# A nanobody against a halobacterial output domain

The surface this nanobody covered was a patch of helix, strand and neighbouring loops on a Halobacterial output domain-containing protein from Halobacteria. Every structure and binding outcome here came from computation, and none was measured.

The target sequence: MDRLFPATYSAGDPRSNVVENGTSHRIDDDETPVQVVVDAVATAENQDATSLSPIYNVVASDALNRLLADNQGDVEVSFTYHGYQVAASSAEVVLKPVE

The starting nanobody: QVQLVESGGGLVQAGGSLRLSCGASGTIVSKNTMGWYRQASGKQRELVASILGGDITVYADSVKGRFTISRDNAKNTVYLQMNSLKPEDTAVYYCKAAEDFFSTGNVYWGQGTQVTVSS

Structure prediction before any mutation:
Amino acid sequence: MDRLFPATYSAGDPRSNVVENGTSHRIDDDETPVQVVVDAVATAENQDATSLSPIYNVVASDALNRLLADNQGDVEVSFTYHGYQVAASSAEVVLKPVE
Amino acid sequence: QVQLVESGGGLVQAGGSLRLSCGASGTIVSKNTMGWYRQASGKQRELVASILGGDITVYADSVKGRFTISRDNAKNTVYLQMNSLKPEDTAVYYCKAAEDFFSTGNVYWGQGTQVTVSS
Repeated sequence: MDRLFPATYSAGDPRSNVVENGTSHRIDDDETPVQVVVDAVATAENQDATSLSPIYNVVASDALNRLLADNQGDVEVSFTYHGYQVAASSAEVVLKPVE
Repeated sequence: QVQLVESGGGLVQAGGSLRLSCGASGTIVSKNTMGWYRQASGKQRELVASILGGDITVYADSVKGRFTISRDNAKNTVYLQMNSLKPEDTAVYYCKAAEDFFSTGNVYWGQGTQVTVSS
């Protein structure tokens, strides 16, 4: 089974959708982008969020949240976290496995 | 003193490509957040793309998938590869350097390079 197109990639998170080569995770009004990134990766790895390496090792958490809030939702921030390519906007986080 | 010099602008047909370069003095590119902004006539200057430490990139939604920011620390240069250009990409493009992620220190701007995309 090719990890780029897993049949059950989003099965453990009812708030996610399978997209080409990854999953999309909505950011609700009561959540921050950092929160959703960590939770989405934890779900994808089938682990508790506390078991992941700290996200601040790859991106300043306040900076990510502020950047997306301050740009009226018209930007996308991309980085690598825990073996995933992460693309975050004000509305969603997209995870793709790093090839 | 820091100086940023943009180059690579010009006239191009829609669907075409350009690569902008921003040459900087010293080690500015390796030690700073670097970015490209644009200002169309009569509009406010807007973010196009930025590259931060740790290979973090930021793109305006209007250019994602078409534009790519990169840097070459050895040449102290930042690039903006612009593909699939549209008339609405017509603007003066400015290079920006900031000492930290949120520009709490010194901020430097280039003088700009014109990009014109004809239909």

Residues are numbered sequentially along each chain, without an antibody numbering scheme.

At the start, the binder's CDR2 lay along a target strand, with backbone hydrogen bonds from Thr57 to the target's Ser78 and from Tyr59 to its Glu76. Binder Ile56 rested on target Val59, and binder Val58 on target Leu67, Val75 and Val77. From the framework, Asp61 made a backbone hydrogen bond to target Asp74, and Lys64 formed a salt bridge with target Glu76. In CDR3, Phe101 leaned on target Leu67, and Phe102 on target Ala63 and Arg66.

Each variant was built on the best design so far, the working design, and compared with it.

## E99P

The binder with E99P was predicted to outbind the starting design. Neither Glu99 nor the new proline kept steady contact with the target, so contacts did not explain the gain. Proline may have stiffened CDR3, or losing a negative charge may have suited this acidic target. The swap was carried forward.

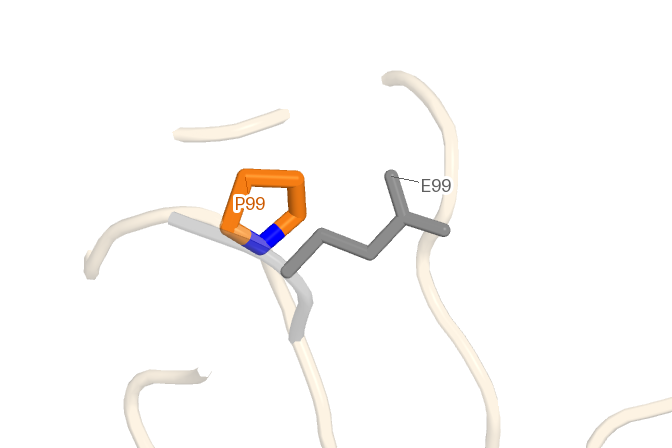
E99P, with no target residue near enough to draw; close-ups show the old side chain in gray, the new in orange and target residues in blue. The close-ups each come from a single predicted structure, whose polar contacts are dashed; the description keeps to bonds found in a majority of the models.

## D55L

Next came D55L, and predicted binding was greatly diminished by it. The binder's Asp55 had only grazed target Ser78, yet with leucine no reliable pose emerged. So light a contact hardly explained this; aspartate, which often stabilizes turns, may have been shaping CDR2. Asp55 stayed.

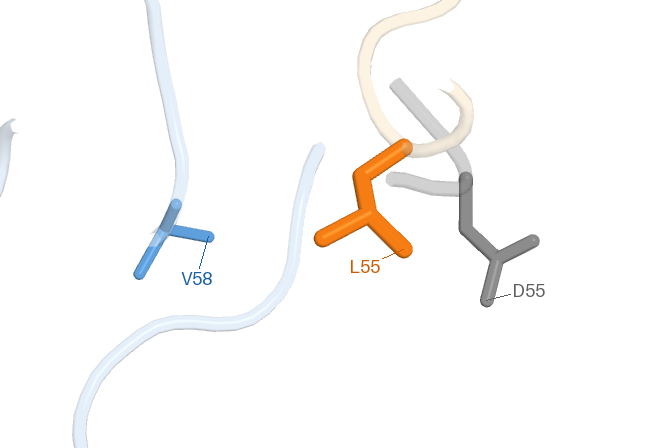
D55L, shown with target Val58.

## F102L

The F102L change hurt predicted binding badly. The binder's Phe102 had lain across Ala63, Arg66 and Leu67 of the target helix, and the leucine variant could not be placed with confidence. Leucine is also hydrophobic, but probably could not replace the ring's broad face. Phe102 stayed.

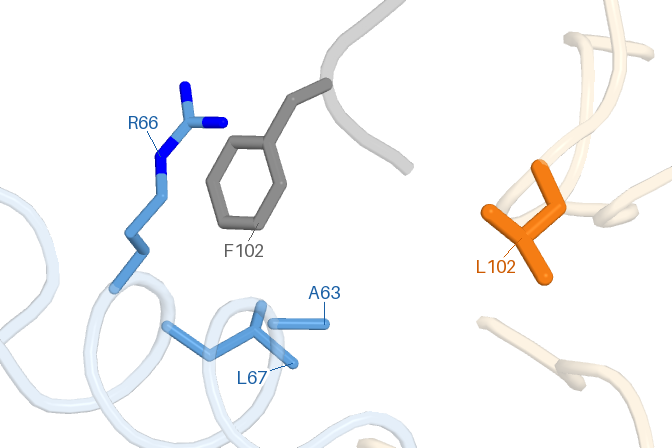
F102L laid onto the earlier design's pose, with target Ala63, Arg66 and Leu67.

## V58P

The binder with V58P fell far below the working design in predicted binding. Its Val58 had nestled against target Leu67, Val75 and Val77, where helix met strand, and with proline the pose became uncertain. Proline probably disturbed both that hydrophobic fit and the strand pairing on either side. The swap was dropped.

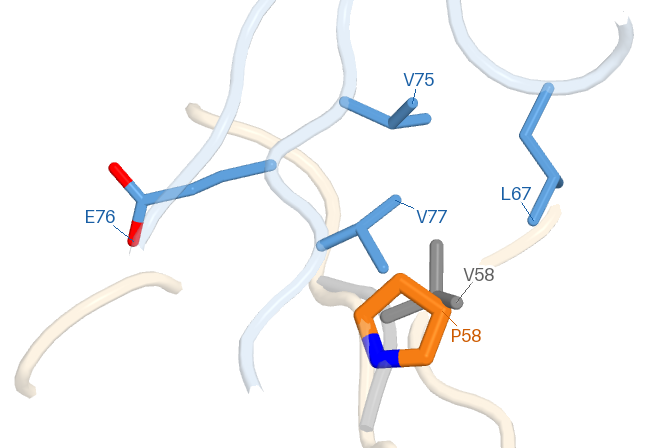
V58P laid onto the earlier design's pose, with target Leu67, Val75, Glu76 and Val77.

## T57L

When T57L was examined, predicted binding was enhanced. Threonine and leucine at this binder position made the same backbone hydrogen bond to target Ser78. With no new contact, the source of the gain was unclear. Leu57 joined Pro99 in the working design.

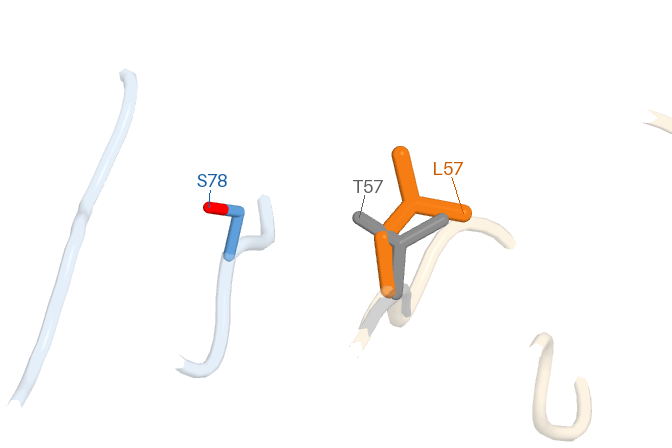
T57L, shown with target Ser78.

## I56P

The I56P change was expected to hurt binding severely. The binder's Ile56 had rested on target Val59, and the proline variant found no convincing pose. Restricting the backbone beside the paired strand may have been awkward for the loop as it then stood. Ile56 stayed.

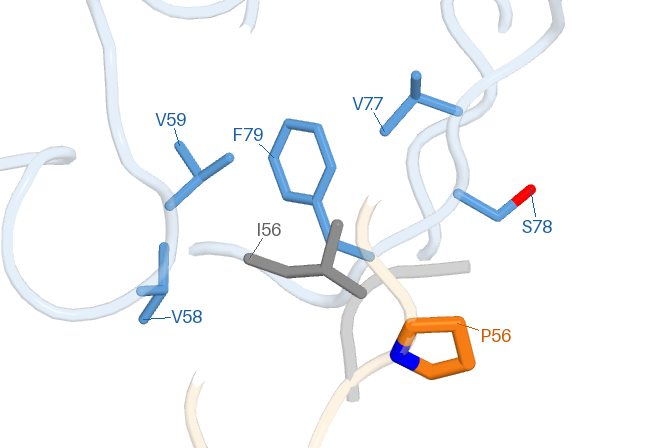
I56P, shown with target Val58, Val59, Val77, Ser78 and Phe79.

## G105I

The binder with G105I roughly matched the working design in predicted binding. Neither glycine nor isoleucine at this CDR3 position touched the target steadily, which may be why the added bulk mattered little. The swap was set aside.

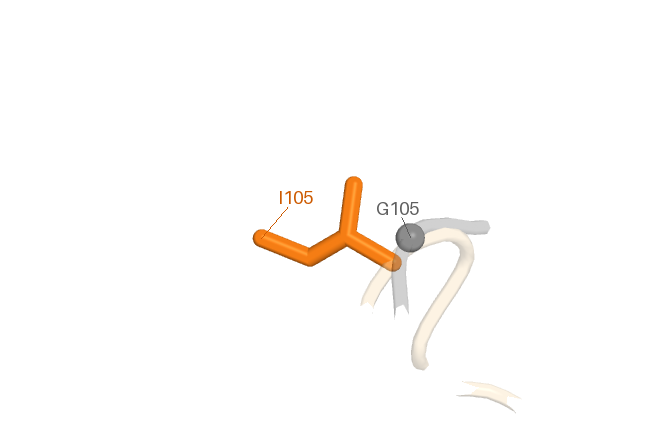
G105I, with no target residue near enough to draw.

## I28D, L57T and F101Y

Here I28D, L57T and F101Y were examined together, and predicted binding was sharply diminished. Beforehand, the binder's Ile28 in CDR1 had no lasting target contact, Leu57 bonded through its backbone to target Ser78, and Phe101 leaned on target Leu67. Afterwards there was no trustworthy pose.

L57T undid an earlier gain, although threonine had previously supported a pose, and tyrosine may have brought an unwelcome hydroxyl to a hydrophobic contact. No single swap could be blamed, and none was kept.

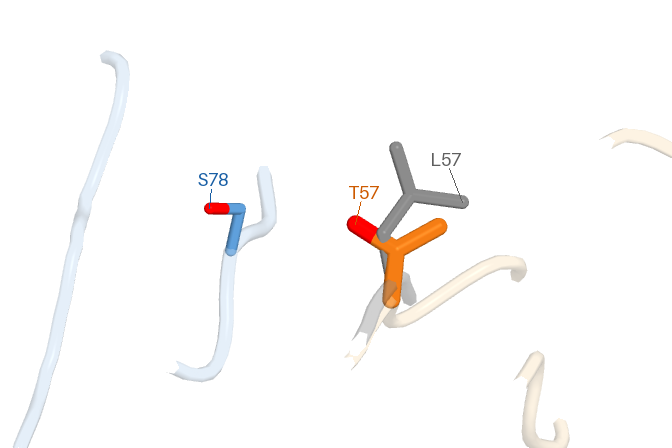
The L57T swap from this variant, shown with target Ser78.

## I28D

The I28D change alone was about neutral for predicted binding. Like isoleucine, the aspartate made no steady target contact, though binder Ile56 picked up a contact with target Phe79. This suggested that the previous loss involved L57T, F101Y or the combination. The working design was unchanged.

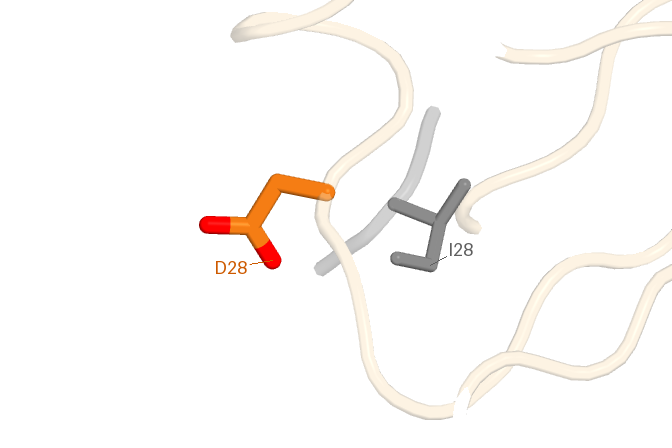
I28D, with no target residue near enough to draw.

## F102Q

The binder with F102Q was predicted to underperform the working design by a wide margin. With glutamine replacing the ring that covered target Ala63, Arg66 and Leu67, no dependable pose was found. A flexible, polar side chain was presumably a poor cover for this stretch of helix. Phe102 remained.

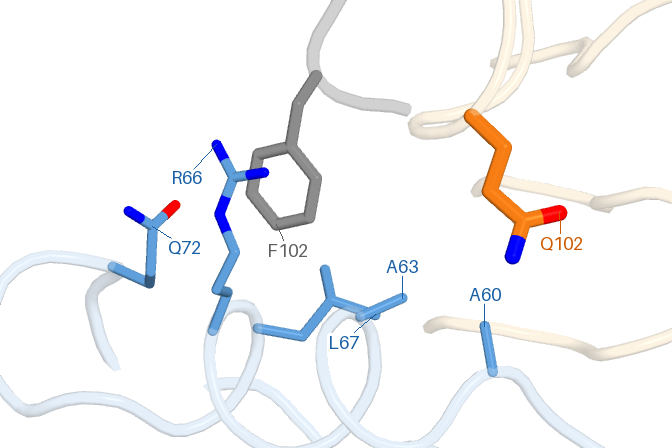
F102Q laid onto the earlier design's pose, with target Ala60, Ala63, Arg66, Leu67 and Gln72.

## L52P, Y59H and F102L

L52P, Y59H and F102L were tried together, and predicted binding was diminished. The binder's Pro52 brushed target Leu67 as leucine had, and His59 preserved the backbone bond to target Glu76. Leu102 lost the ring's hold on target Ala63, Arg66 and Leu67, while binder Phe101 gained a contact with Ala63.

Unlike the earlier F102L variant, this one retained a pose. The lost helix contacts were a plausible cause of the decline, though the swaps could not be separated. All were dropped.

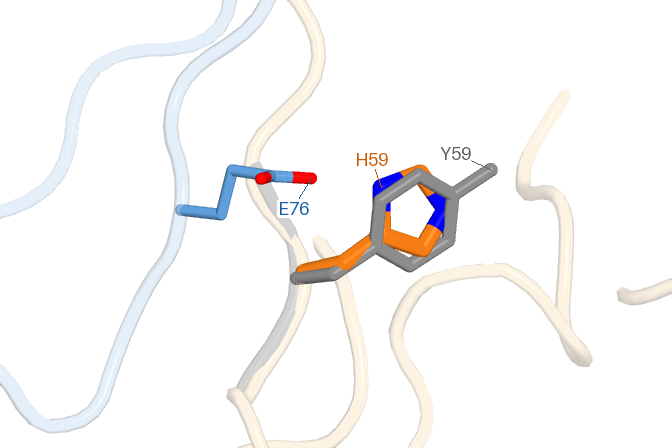
The Y59H swap from this variant, shown with target Glu76.

## G53L, I56P and G105I

The combination of G53L, I56P and G105I helped predicted binding. The binder's Pro56 kept isoleucine's contact with target Val59 and also reached Phe79. Positions 53 and 105 had no steady target contact before or after.

On this same working design, I56P alone had been very damaging in the predictions and G105I alone neutral. Leu53 may have reshaped CDR2 so that proline fitted, but G53L was never tried alone, and the credit belonged to the set. All three were carried forward.

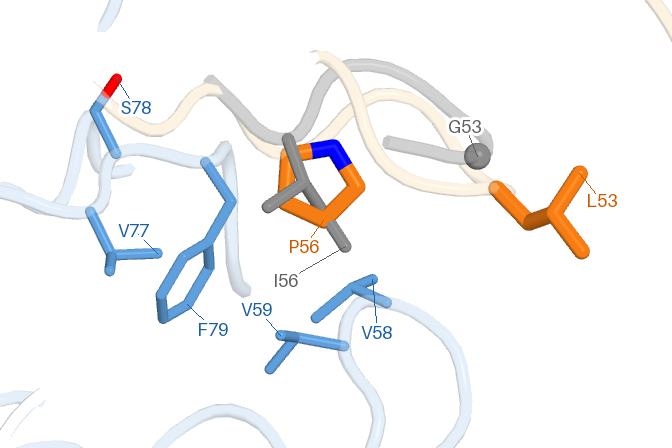
I56P and G53L, shown with target Val58, Val59, Val77, Ser78 and Phe79.

## F101W

The binder with F101W underperformed the working design in predicted binding. Tryptophan lay against target Leu67 just as phenylalanine had. The larger ring gained no new partner and may have fitted less comfortably, though the contacts did not settle this. Phe101 stayed.

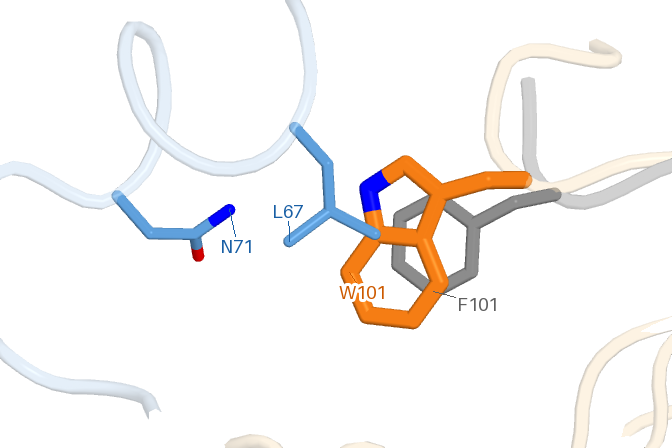
F101W, shown with target Leu67 and Asn71.

## F102V

With F102V, predicted binding was steeply diminished. The binder's Phe102 by now rested on target Arg66 and Leu67, and valine reached only Arg66, probably because it was too short to span both. A close approach of like charges, binder Asp61 and target Asp74, also disappeared, but any relief did not make up the loss. The swap was dropped.

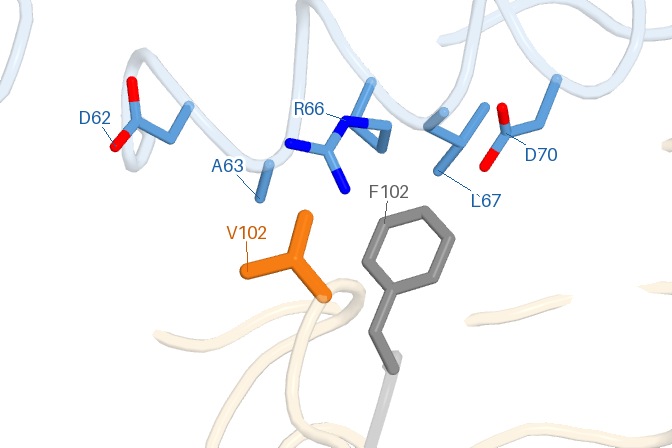
F102V, shown with target Asp62, Ala63, Arg66, Leu67 and Asp70.

## Y59F

The Y59F change was essentially neutral for predicted binding. The binder's backbone bond to target Glu76 survived, suggesting that the tyrosine hydroxyl contributed little. The working design kept Tyr59.

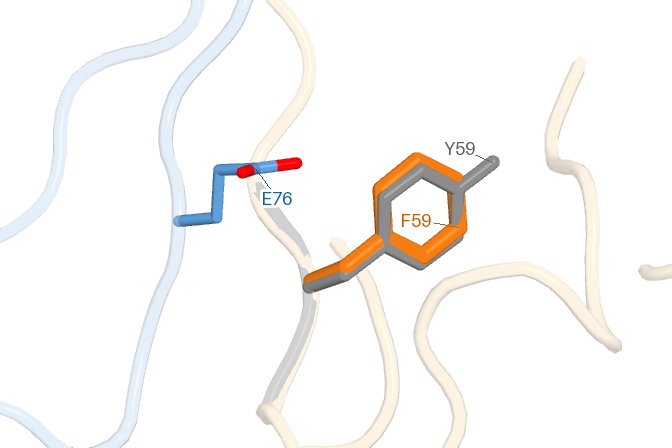
Y59F, shown with target Glu76.

## N106G

The binder with N106G was computed to bind about as well as the working design. Neither residue at this CDR3 position held a contact with the target, so there was apparently little to lose. Asn106 stayed.

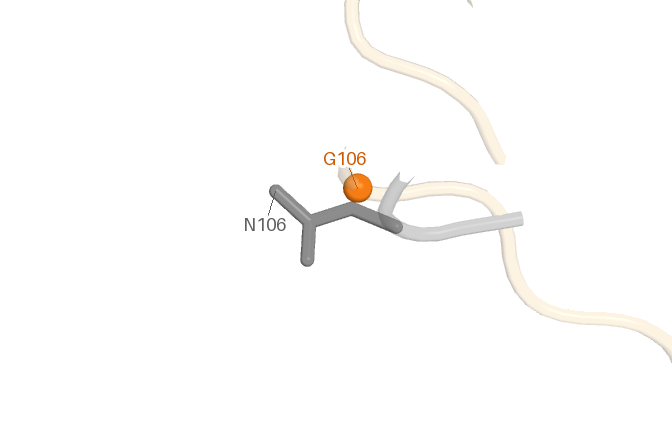
N106G, with no target residue near enough to draw.

## Y59S

Here Y59S was examined, and predicted binding was largely unaffected. Serine made the same backbone bond to target Glu76 as tyrosine, phenylalanine and histidine had, so this binder position seemed to work through its main chain. The swap was not adopted.

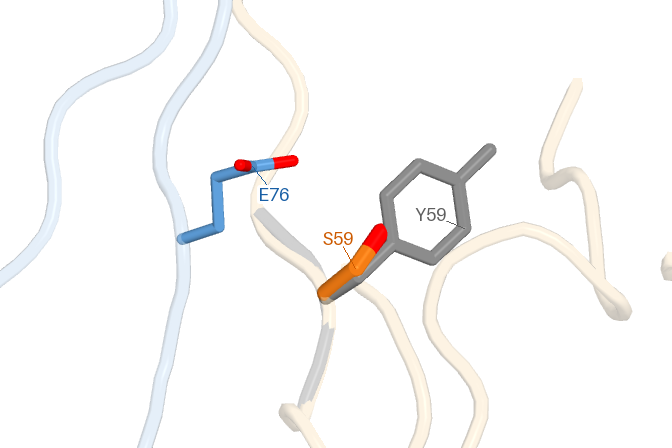
Y59S, shown with target Glu76.

## The resulting design

The best design overall carried G53L, I56P, T57L, E99P and G105I. It was predicted to bind far better than the start, with a confidently modelled interface.

Its sequence: QVQLVESGGGLVQAGGSLRLSCGASGTIVSKNTMGWYRQASGKQRELVASILLGDPLVYADSVKGRFTISRDNAKNTVYLQMNSLKPEDTAVYYCKAAPDFFSTINVYWGQGTQVTVSS

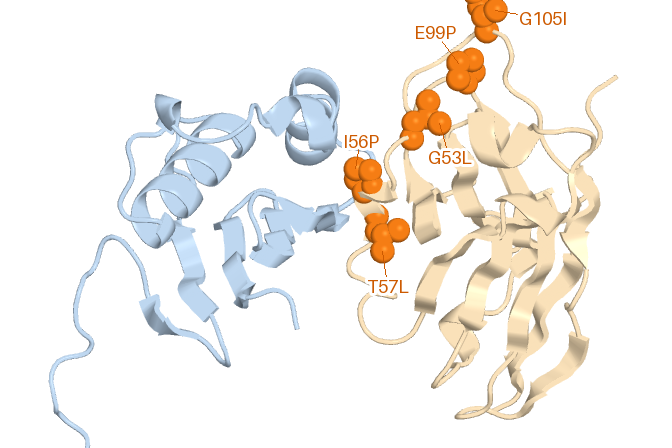
The whole final complex, with the target in pale blue, the binder in pale orange and side chains that differ from the start as orange spheres.

## What this target wants from a binder

The predictions favored a CDR2 backbone paired with the target strand, binder position 57 with Ser78 and position 59 with Glu76. Leucine was preferred to threonine at 57, while 59 accepted large or small side chains. Between them, the binder's Val58 supplied a compact hydrophobic contact with target Leu67, Val75 and Val77. Binder Asp61 and Lys64 continued the interface to target Asp74 and Glu76, although those contacts were never tested by a swap.

On the target helix, the predictions favored phenylalanine at binder positions 101 and 102, both on Leu67, with Phe102 also covering Arg66. They also favored Pro99, which made no steady contact, and Pro56 against target Val59 and Phe79, the latter only in the company of Leu53 and Ile105.

The swaps to avoid, by these predictions, were leucine, valine or glutamine at binder position 102, tryptophan at 101, proline at 58, leucine at 55, and proline at 56 on its own.